# Side-chain recognition between a minibinder and a conjugal transfer protein

The target is a conjugal transfer protein from Pseudomonadota.

Target sequence: MKPQQSGLSERKTHRAWVAALMLVACATVQAGDADSERESLARIENELAVVQQMVAAASRDAPPSQRVNFRYEWLINDLDVMRRGIQQHLNAPMQPRPVEPLRGDYRQ

Starting binder sequence: SSAIIIAIIAAIQIIIDIIADIRDSDDDDDDEAEDLLQDAFDGLRELFRAIMDEIESSSKKKKKS

Co-folded model of the target and the binder:
């Protein structure tokens, strides 16, 4: 049985506090237009990159026995898939189809 | 879909906090944190699949019209 320290209690309170703060922030930040959706997806992609870096660092620090219990490489792969999916979506809609590619006649 | 995006952001923040706890504690008793991380990632993966599938399906239907 591991002794409980005040720091550990603060960490659990910190997680609950962070989750509650995020819920309040979400309630105050409401934007339903398409530009907001693209900005949110780009932010999500950036945060996934941060998470991927943190998972990779945790995987390098973990002993091999811990790797068997928890598959960090599967997380890294899923994060990469998520990021590629977002990037593909953000790139595809920004490429308008030229119907008549004459000298700079179409720019909308 | 805005609700899904909000849920994804919240799940990512929770995942970041869990990973920080795992790395910071450097403890063998991180089974509970790893279980939480696995659950959070499962939820994130389902939310992400839902939003990307909705976006791609909507995009395909508009292009095919």
């Amino acid at each position: 049985m591991k002794p409980q320290q005040s720091g550990l209690s603060e960490r659990k309170t910190h997680r609950a506090w962070v989750a509650a703060l995020m819920l309040v922030a979400c309630a105050t930040v409401q934007a339903g237009d398409a530009d907001s959706e693209r900005e949110s997806l780009a932010r999500i992609e950036n945060e996934l990159a941060v998470v991927q870096q943190m998972v990779a660092a945790a995987s390098r620090d973990a002993p091999p026995s811990q790797r068997v219990n928890f598959r960090y490489e599967w997380l890294i792969n899923d994060l990469d898939v998520m990021r590629r999916g977002i990037q593909q979506h953000l790139n595809a809609p920004m490429q308008p189809r030229p119907v008549e590619p004459l000298r700079g006649d179409y720019r909308q | 879909s805005s609700a899904i995006i909000i849920a994804i952001i919240a799940a990512i923040q929770i995942i970041i906090d869990i990973i920080a706890d795992i790395r910071d504690s450097d403890d063998d008793d991180d089974d509970e944190a790893e279980d939480l991380l696995q659950d959070a990632f499962d939820g994130l993966r389902e939310l992400f699949r839902a939003i990307m599938d909705e976006i791609e399906s909507s995009s395909k239907k508009k292009k095919k019209s």

All structures and binding effects described here are computed predictions, not measurements.

## Trial 1

The variant with L37→F and I55→L, both in the binder's second helix, is predicted to bind less strongly than the starting design, which remains the parent. Binder residue 37 still meets target F70 and L75, and residue 55 still meets target H89. With the partners unchanged, a poorer fit of shapes may be responsible, though neither edit is isolated.

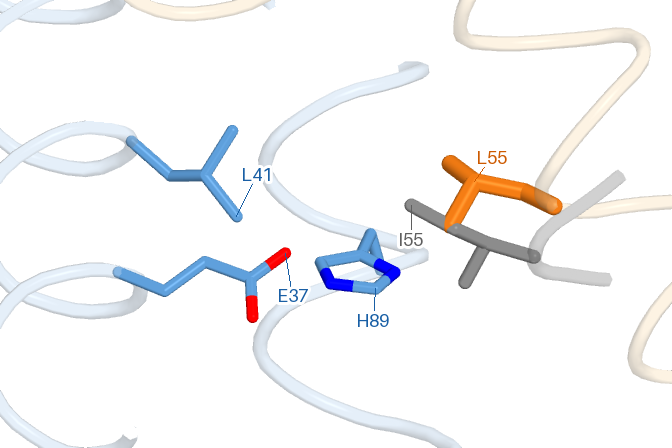
I55→L beside target E37, L41 and H89, with the old side chain gray, the new one orange and target residues blue. Dashes in these pictures mark polar contacts in a single prediction; a bond that most other predictions lack is treated as absent in the text.

## Trial 2

Where R23→L in the first helix and L37→F are made, predicted affinity slips, and both edits are discarded. The parent's R23 rests on target A58, and its L37 on target F70 and L75. The variant cannot be placed reliably, so its contacts offer no explanation.

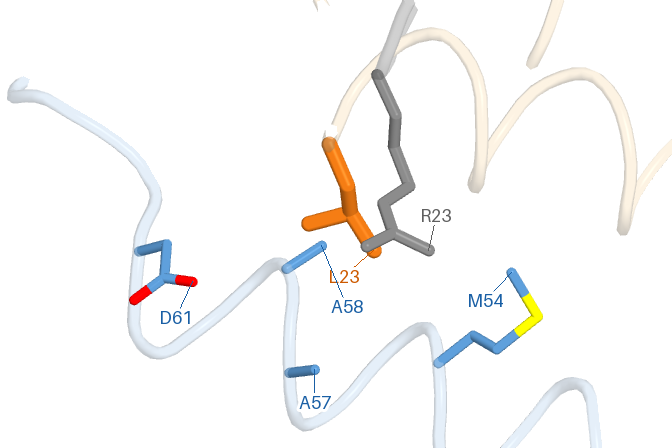
R23→L near target M54, A57, A58 and D61.

## Trial 3

Relative to the parent, I12→P and Q38→E make the modelled interaction far weaker, and neither is kept. Binder I12 lies against target E47 and L48, while Q38, on the binder's second helix, only grazes target F70. The variant's placement is uncertain. Proline lacks the amide hydrogen that a helix needs, so distortion of the first helix is a plausible cause.

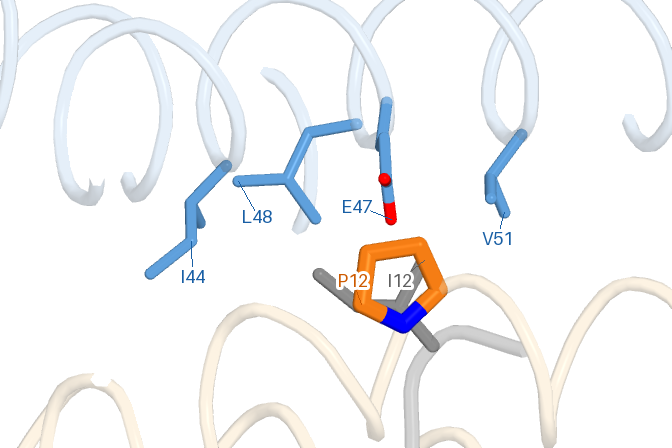
I12→P, superimposed on the parent's pose, with target I44, E47, L48 and V51.

## Trial 4

The predicted effect of I16→K and S59→A on binding is positive, and this variant becomes the parent. Binder K16 retains the isoleucine's contacts with target V51 and M54, adds V50, and forms a salt bridge with E47. Lysine suits such a site, since its methylene groups can cover a nonpolar patch while its charged tip reaches a neighbouring acid. Binder residue 59 has no stable contact before or after, so K16 is the likelier contributor, although it is not tested alone.

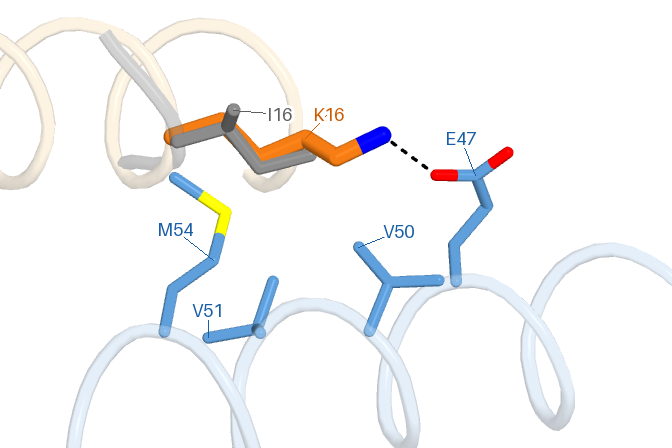
I16→K among target E47, V50, V51 and M54, with the old binder superimposed on the new pose.

## Trial 5

I19→M and D39→T yield a binder expected to grip about as firmly as the parent, which is retained. On the first helix, binder M19 keeps target M54 and adds V55. However, binder residue 39 leaves target H14, and binder R23 loses target A58 and its salt bridge with D61. Gains and losses may cancel.

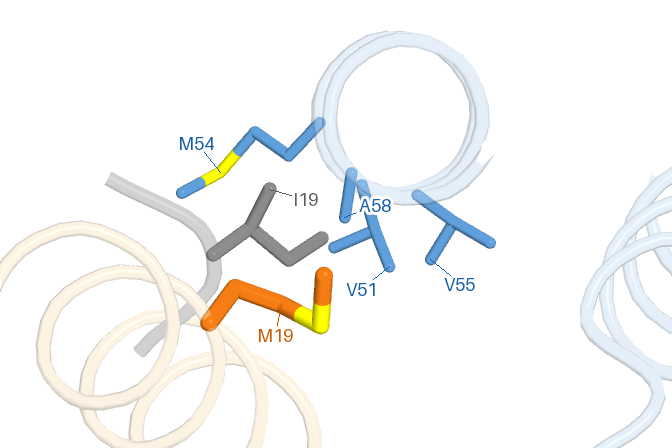
I19→M beside target V51, M54, V55 and A58.

## Trial 6

The binder bearing D35→N and F48→N in its second helix is predicted to stick about as well as the parent, and is not adopted. Binder N35 gains a hydrogen bond to target R107, and binder Q38 reaches target D105. The smaller, polar N48 keeps target M82 but loses I86, a loss the new contacts perhaps offset.

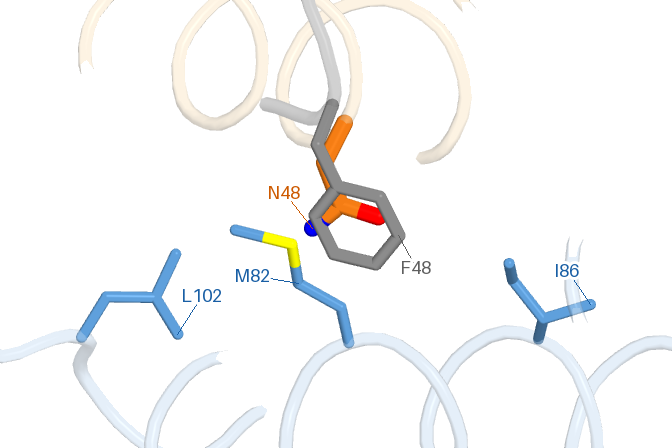
F48→N near target M82, I86 and L102.

## Trial 7

The variant with Q38→E and R45→A is expected to bind about as strongly, so the parent stands. Binder residue 38 trades a glancing contact with target F70 for one with R71. Further along the second helix, shortening binder R45 nearly removes its contact with target M82. Neither original side chain appears essential in this parent.

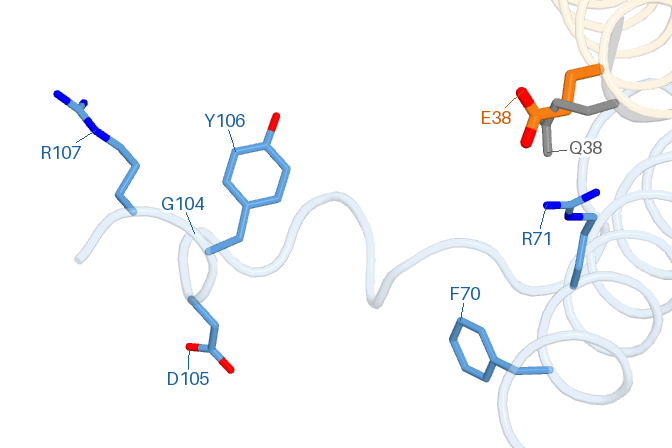
Q38→E with target F70, R71 and G104 through R107.

## Trial 8

Where R23→L and E32→F are made, computed affinity is roughly preserved, and the parent is unchanged. Binder L23 still covers target A57 and A58 but cannot form the arginine's salt bridge with D61. Binder residue 32 has no persistent partner in either form. The bridge seems to add little, as is common for ion pairs exposed to water.

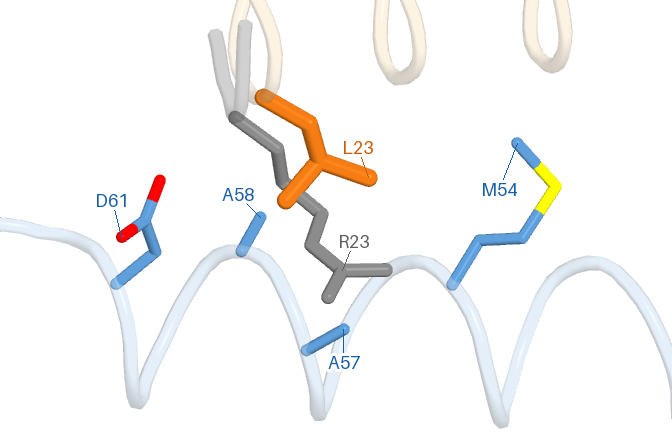
R23→L beside target M54, A57, A58 and D61.

## Trial 9

R45→M and A59→D make the predicted interaction neither appreciably stronger nor weaker, and are set aside. Binder M45 keeps target M82 and also reaches the loop residues L102, G104 and Y106. Binder D59 skims target H89, where alanine has no stable contact. The wider set of contacts brings no evident benefit.

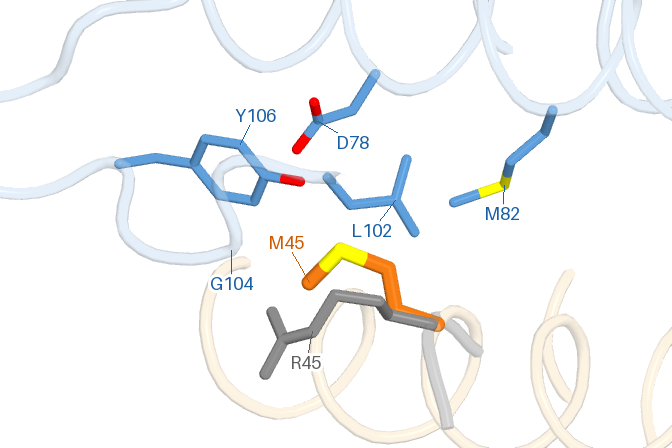
R45→M among target D78, M82, L102, G104 and Y106.

## Trial 10

The modelled effect of S2→E and F48→Y on binding is about neutral, so the parent stays. Near the binder's amino terminus, residue 2 shifts its faint contacts from target Q30 and G32 to G32 and D33. Binder Y48 remains on target M82 and exchanges I86 for L102, suggesting that the site accommodates the added hydroxyl.

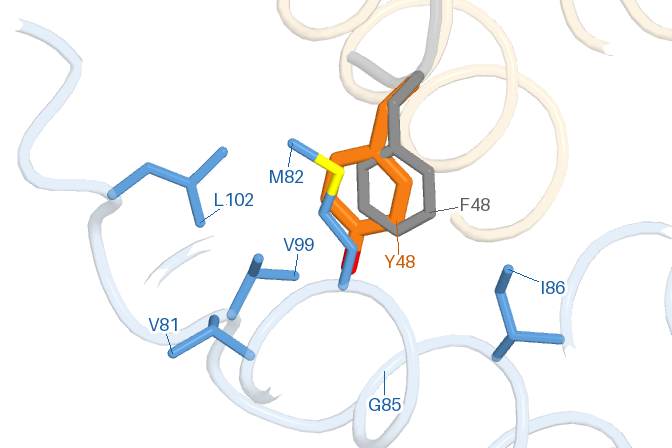
F48→Y with target M82, I86, V99 and L102.

## Trial 11

D31→E and E34→K, early in the second helix, yield a binder predicted to hold about as firmly as the parent, and neither is carried forward. Binder residue 31 remains without a stable partner, while binder S2 picks up target V29. Binder residue 34 stays against target F70 despite the charge reversal, so that contact probably relies on the hydrocarbon part of the side chain.

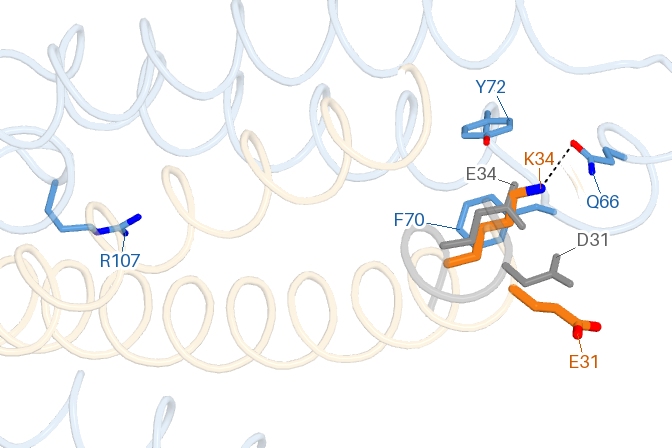
E34→K and D31→E near target Q66, F70, Y72 and R107.

## Trial 12

The binder bearing I9→A and D35→R is expected to stick about as well as the parent, and does not replace it. Trimming residue 9 of the binder's first helix removes its contact with target I44, and binder residue 35 has no lasting partner with either charge. The binder shifts, and its I5 gains target L41, which may compensate.

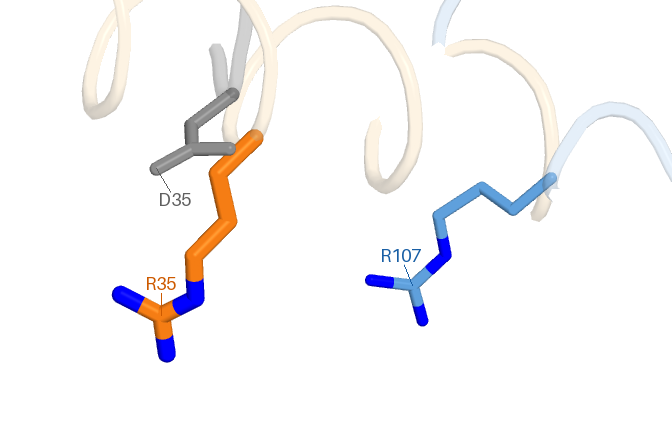
D35→R with target R107.

## Trial 13

The variant with E34→L and F48→Y is predicted to bind more strongly, and becomes the parent. Binder L34 keeps target F70 and adds Q66, while binder Y48 keeps target M82 and loses I86. Leucine plausibly covers the ring of F70 without the cost of partly burying a charge. The neutral results with lysine at 34 and with the earlier tyrosine pairing fit this reading, but neither edit is isolated.

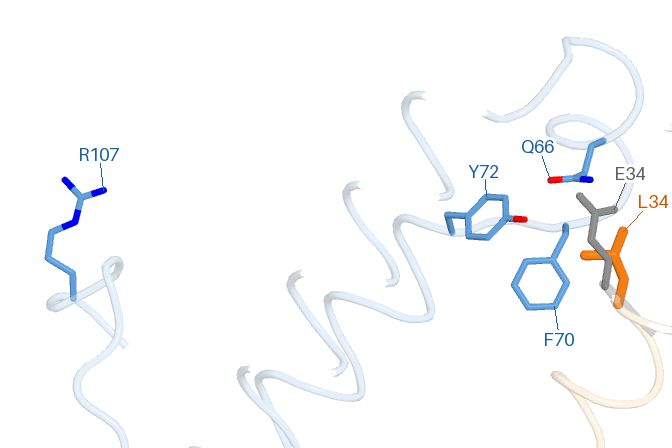
E34→L beside target Q66, F70, Y72 and R107.

## Trial 14

Where D30→L and I55→L are made, predicted affinity holds roughly level, and the parent is retained. In the binder's loop, residue 30 gives up a salt bridge with target R11 to lie against P63 and Q66. Binder L55 meets target L41 and H89, as isoleucine does. Elsewhere, binder D31 and A59 gain target R107 and M94, respectively, while binder D28 and L34 lose target P63 and Q66. The exchanges appear to balance.

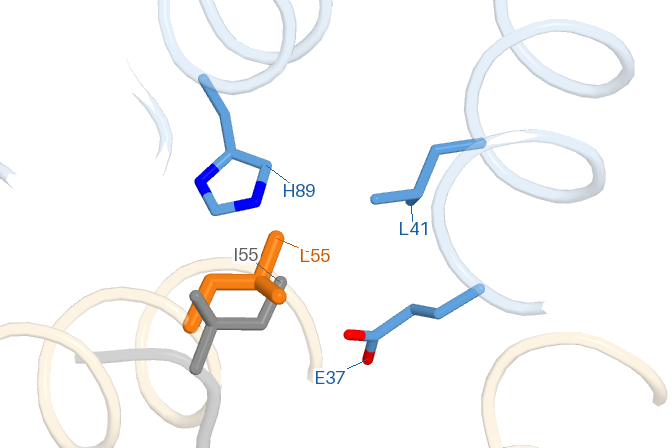
I55→L near target E37, L41 and H89.

## Trial 15

Relative to the parent, I14→S and R23→M in the first helix leave the computed interaction about as strong, and are not kept. Binder S14 retains target W17 but loses H14 and V18, and binder D28 leaves target P63. Binder M23 covers target A57 and A58 without the bridge to D61, again suggesting that this charge is dispensable.

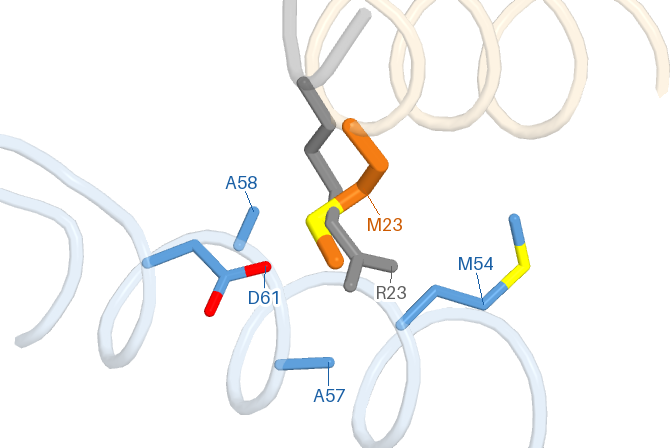
R23→M with target M54, A57, A58 and D61.

## Trial 16

The predicted effect of G43→V and I55→L on binding is positive, and both pass into the new parent. Binder V43 loses the glycine's marginal contact with target M22, binder L55 keeps target L41 and H89, and binder R49 gains target V99. These contacts explain little. Replacing a flexible glycine may steady the second helix, and earlier pairings of I55→L bring no gain, but the improvement can be assigned only to the pair.

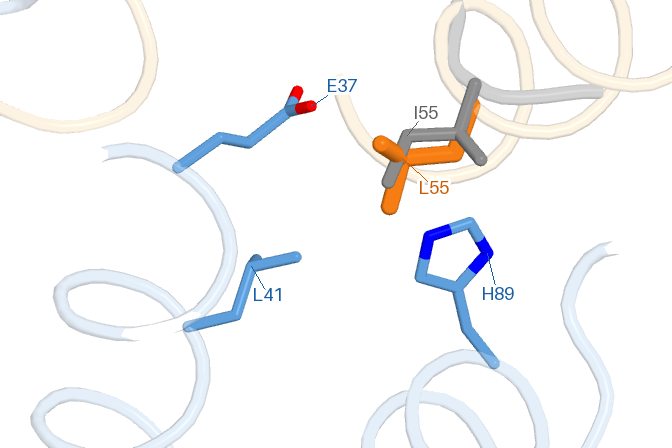
I55→L beside target E37, L41 and H89, with the old binder superimposed on the new pose.

## Trial 17

I9→L and K63→N yield a binder predicted to grip far less firmly than the parent, and both are dropped. The parent's I9 only brushes target I44, and its K63, near the carboxyl terminus, only brushes target M94. No dependable model of the new complex emerges, and such slight contacts do not account for so large a loss.

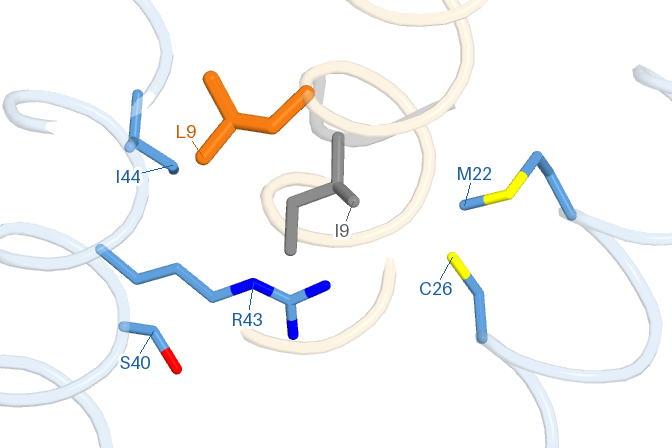
I9→L, superimposed on the parent's pose, with target M22, C26, S40, R43 and I44.

## Trial 18

The binder bearing L37→Y and Q38→M is expected to stick less well than the parent, which stands. In this parent, binder Q38 hydrogen-bonds to the backbone of target G104 and Y106. Methionine touches target F70, Y106 and R107 but cannot replace those bonds, and binder F41 loses target Y106. Binder Y37 keeps target F70, yet every variant with an aromatic residue at 37 has fared worse, so either edit could be responsible.

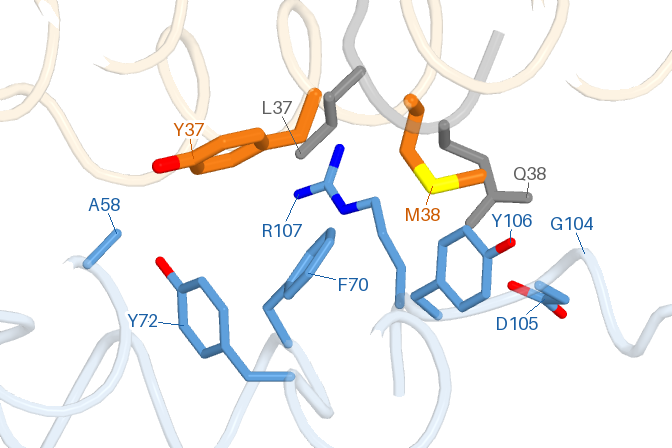
Q38→M and L37→Y among target F70, Y72, G104, Y106 and R107.

## Trial 19

The variant with L55→Q and E56→F, late in the second helix, is predicted to bind far less strongly, and is discarded. Binder Q55 hydrogen-bonds to target E37 and H89 but loses L41. Binder F56 leaves target P96 for glancing contacts with G85, H89 and R97. Binder L34 also loses target Q66, and binder R45 loses its packing and hydrogen bond with target G104. The new polar bonds, which must compete with water, apparently fail to repay these losses.

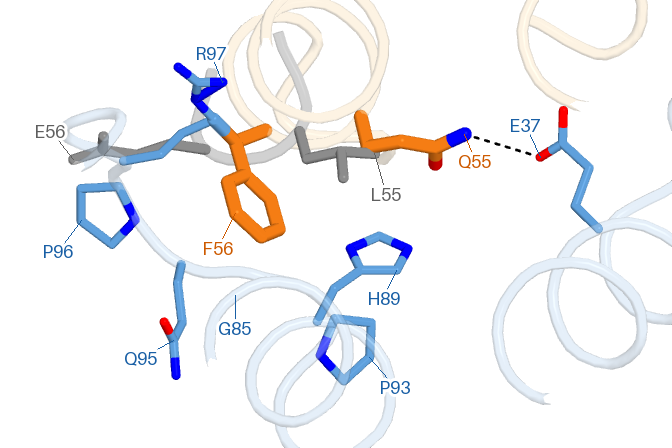
L55→Q and E56→F near target E37, G85, H89, P96 and R97.

## The final design

The best design comes from trial 16 and carries I16→K, E34→L, G43→V, F48→Y, I55→L and S59→A. It is predicted to bind far better than the starting design, and its interface is modelled with confidence.

Final sequence: SSAIIIAIIAAIQIIKDIIADIRDSDDDDDDEALDLLQDAFDVLRELYRAIMDELESSAKKKKKS

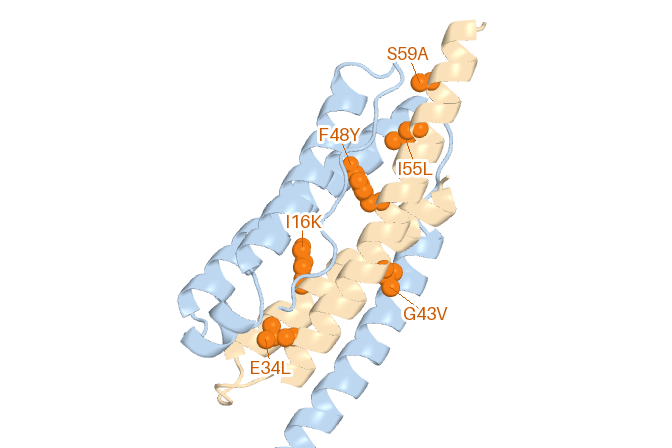
The final complex, with the target pale blue, the binder pale orange and side chains that differ from the start as orange spheres.

## What the target wants from a binder

The predictions favor two helices presenting a largely nonpolar face. On the first, binder I5, I8, I12 and I19 follow the target helix from S40 to M54. Lysine suits binder position 16, covering target V50, V51 and M54 while pairing with E47. Binder position 23 appears to accept arginine, leucine or methionine.

On the second helix, the favored design places leucines 34 and 37 against target F70, and leucine 55 against target L41 and H89. Between them, binder F41, L44, Y48 and M52 cover a surface that includes target L75, L79, M82 and G85. Polar side chains secure the target's terminal loop: binder Q38 and R45 hydrogen-bond to its backbone, and binder D31 and D35 pair with target R107. Valine in place of glycine at binder position 43 may help without a direct contact.

Because the edits come in pairs, the warnings are tentative. The predictions disfavor binders with proline at 12, an aromatic ring at 37, methionine at 38 alongside that ring, or glutamine at 55 with phenylalanine at 56. They also strongly disfavor I9→L with K63→N, so even mild-looking edits at the margin of the interface need checking.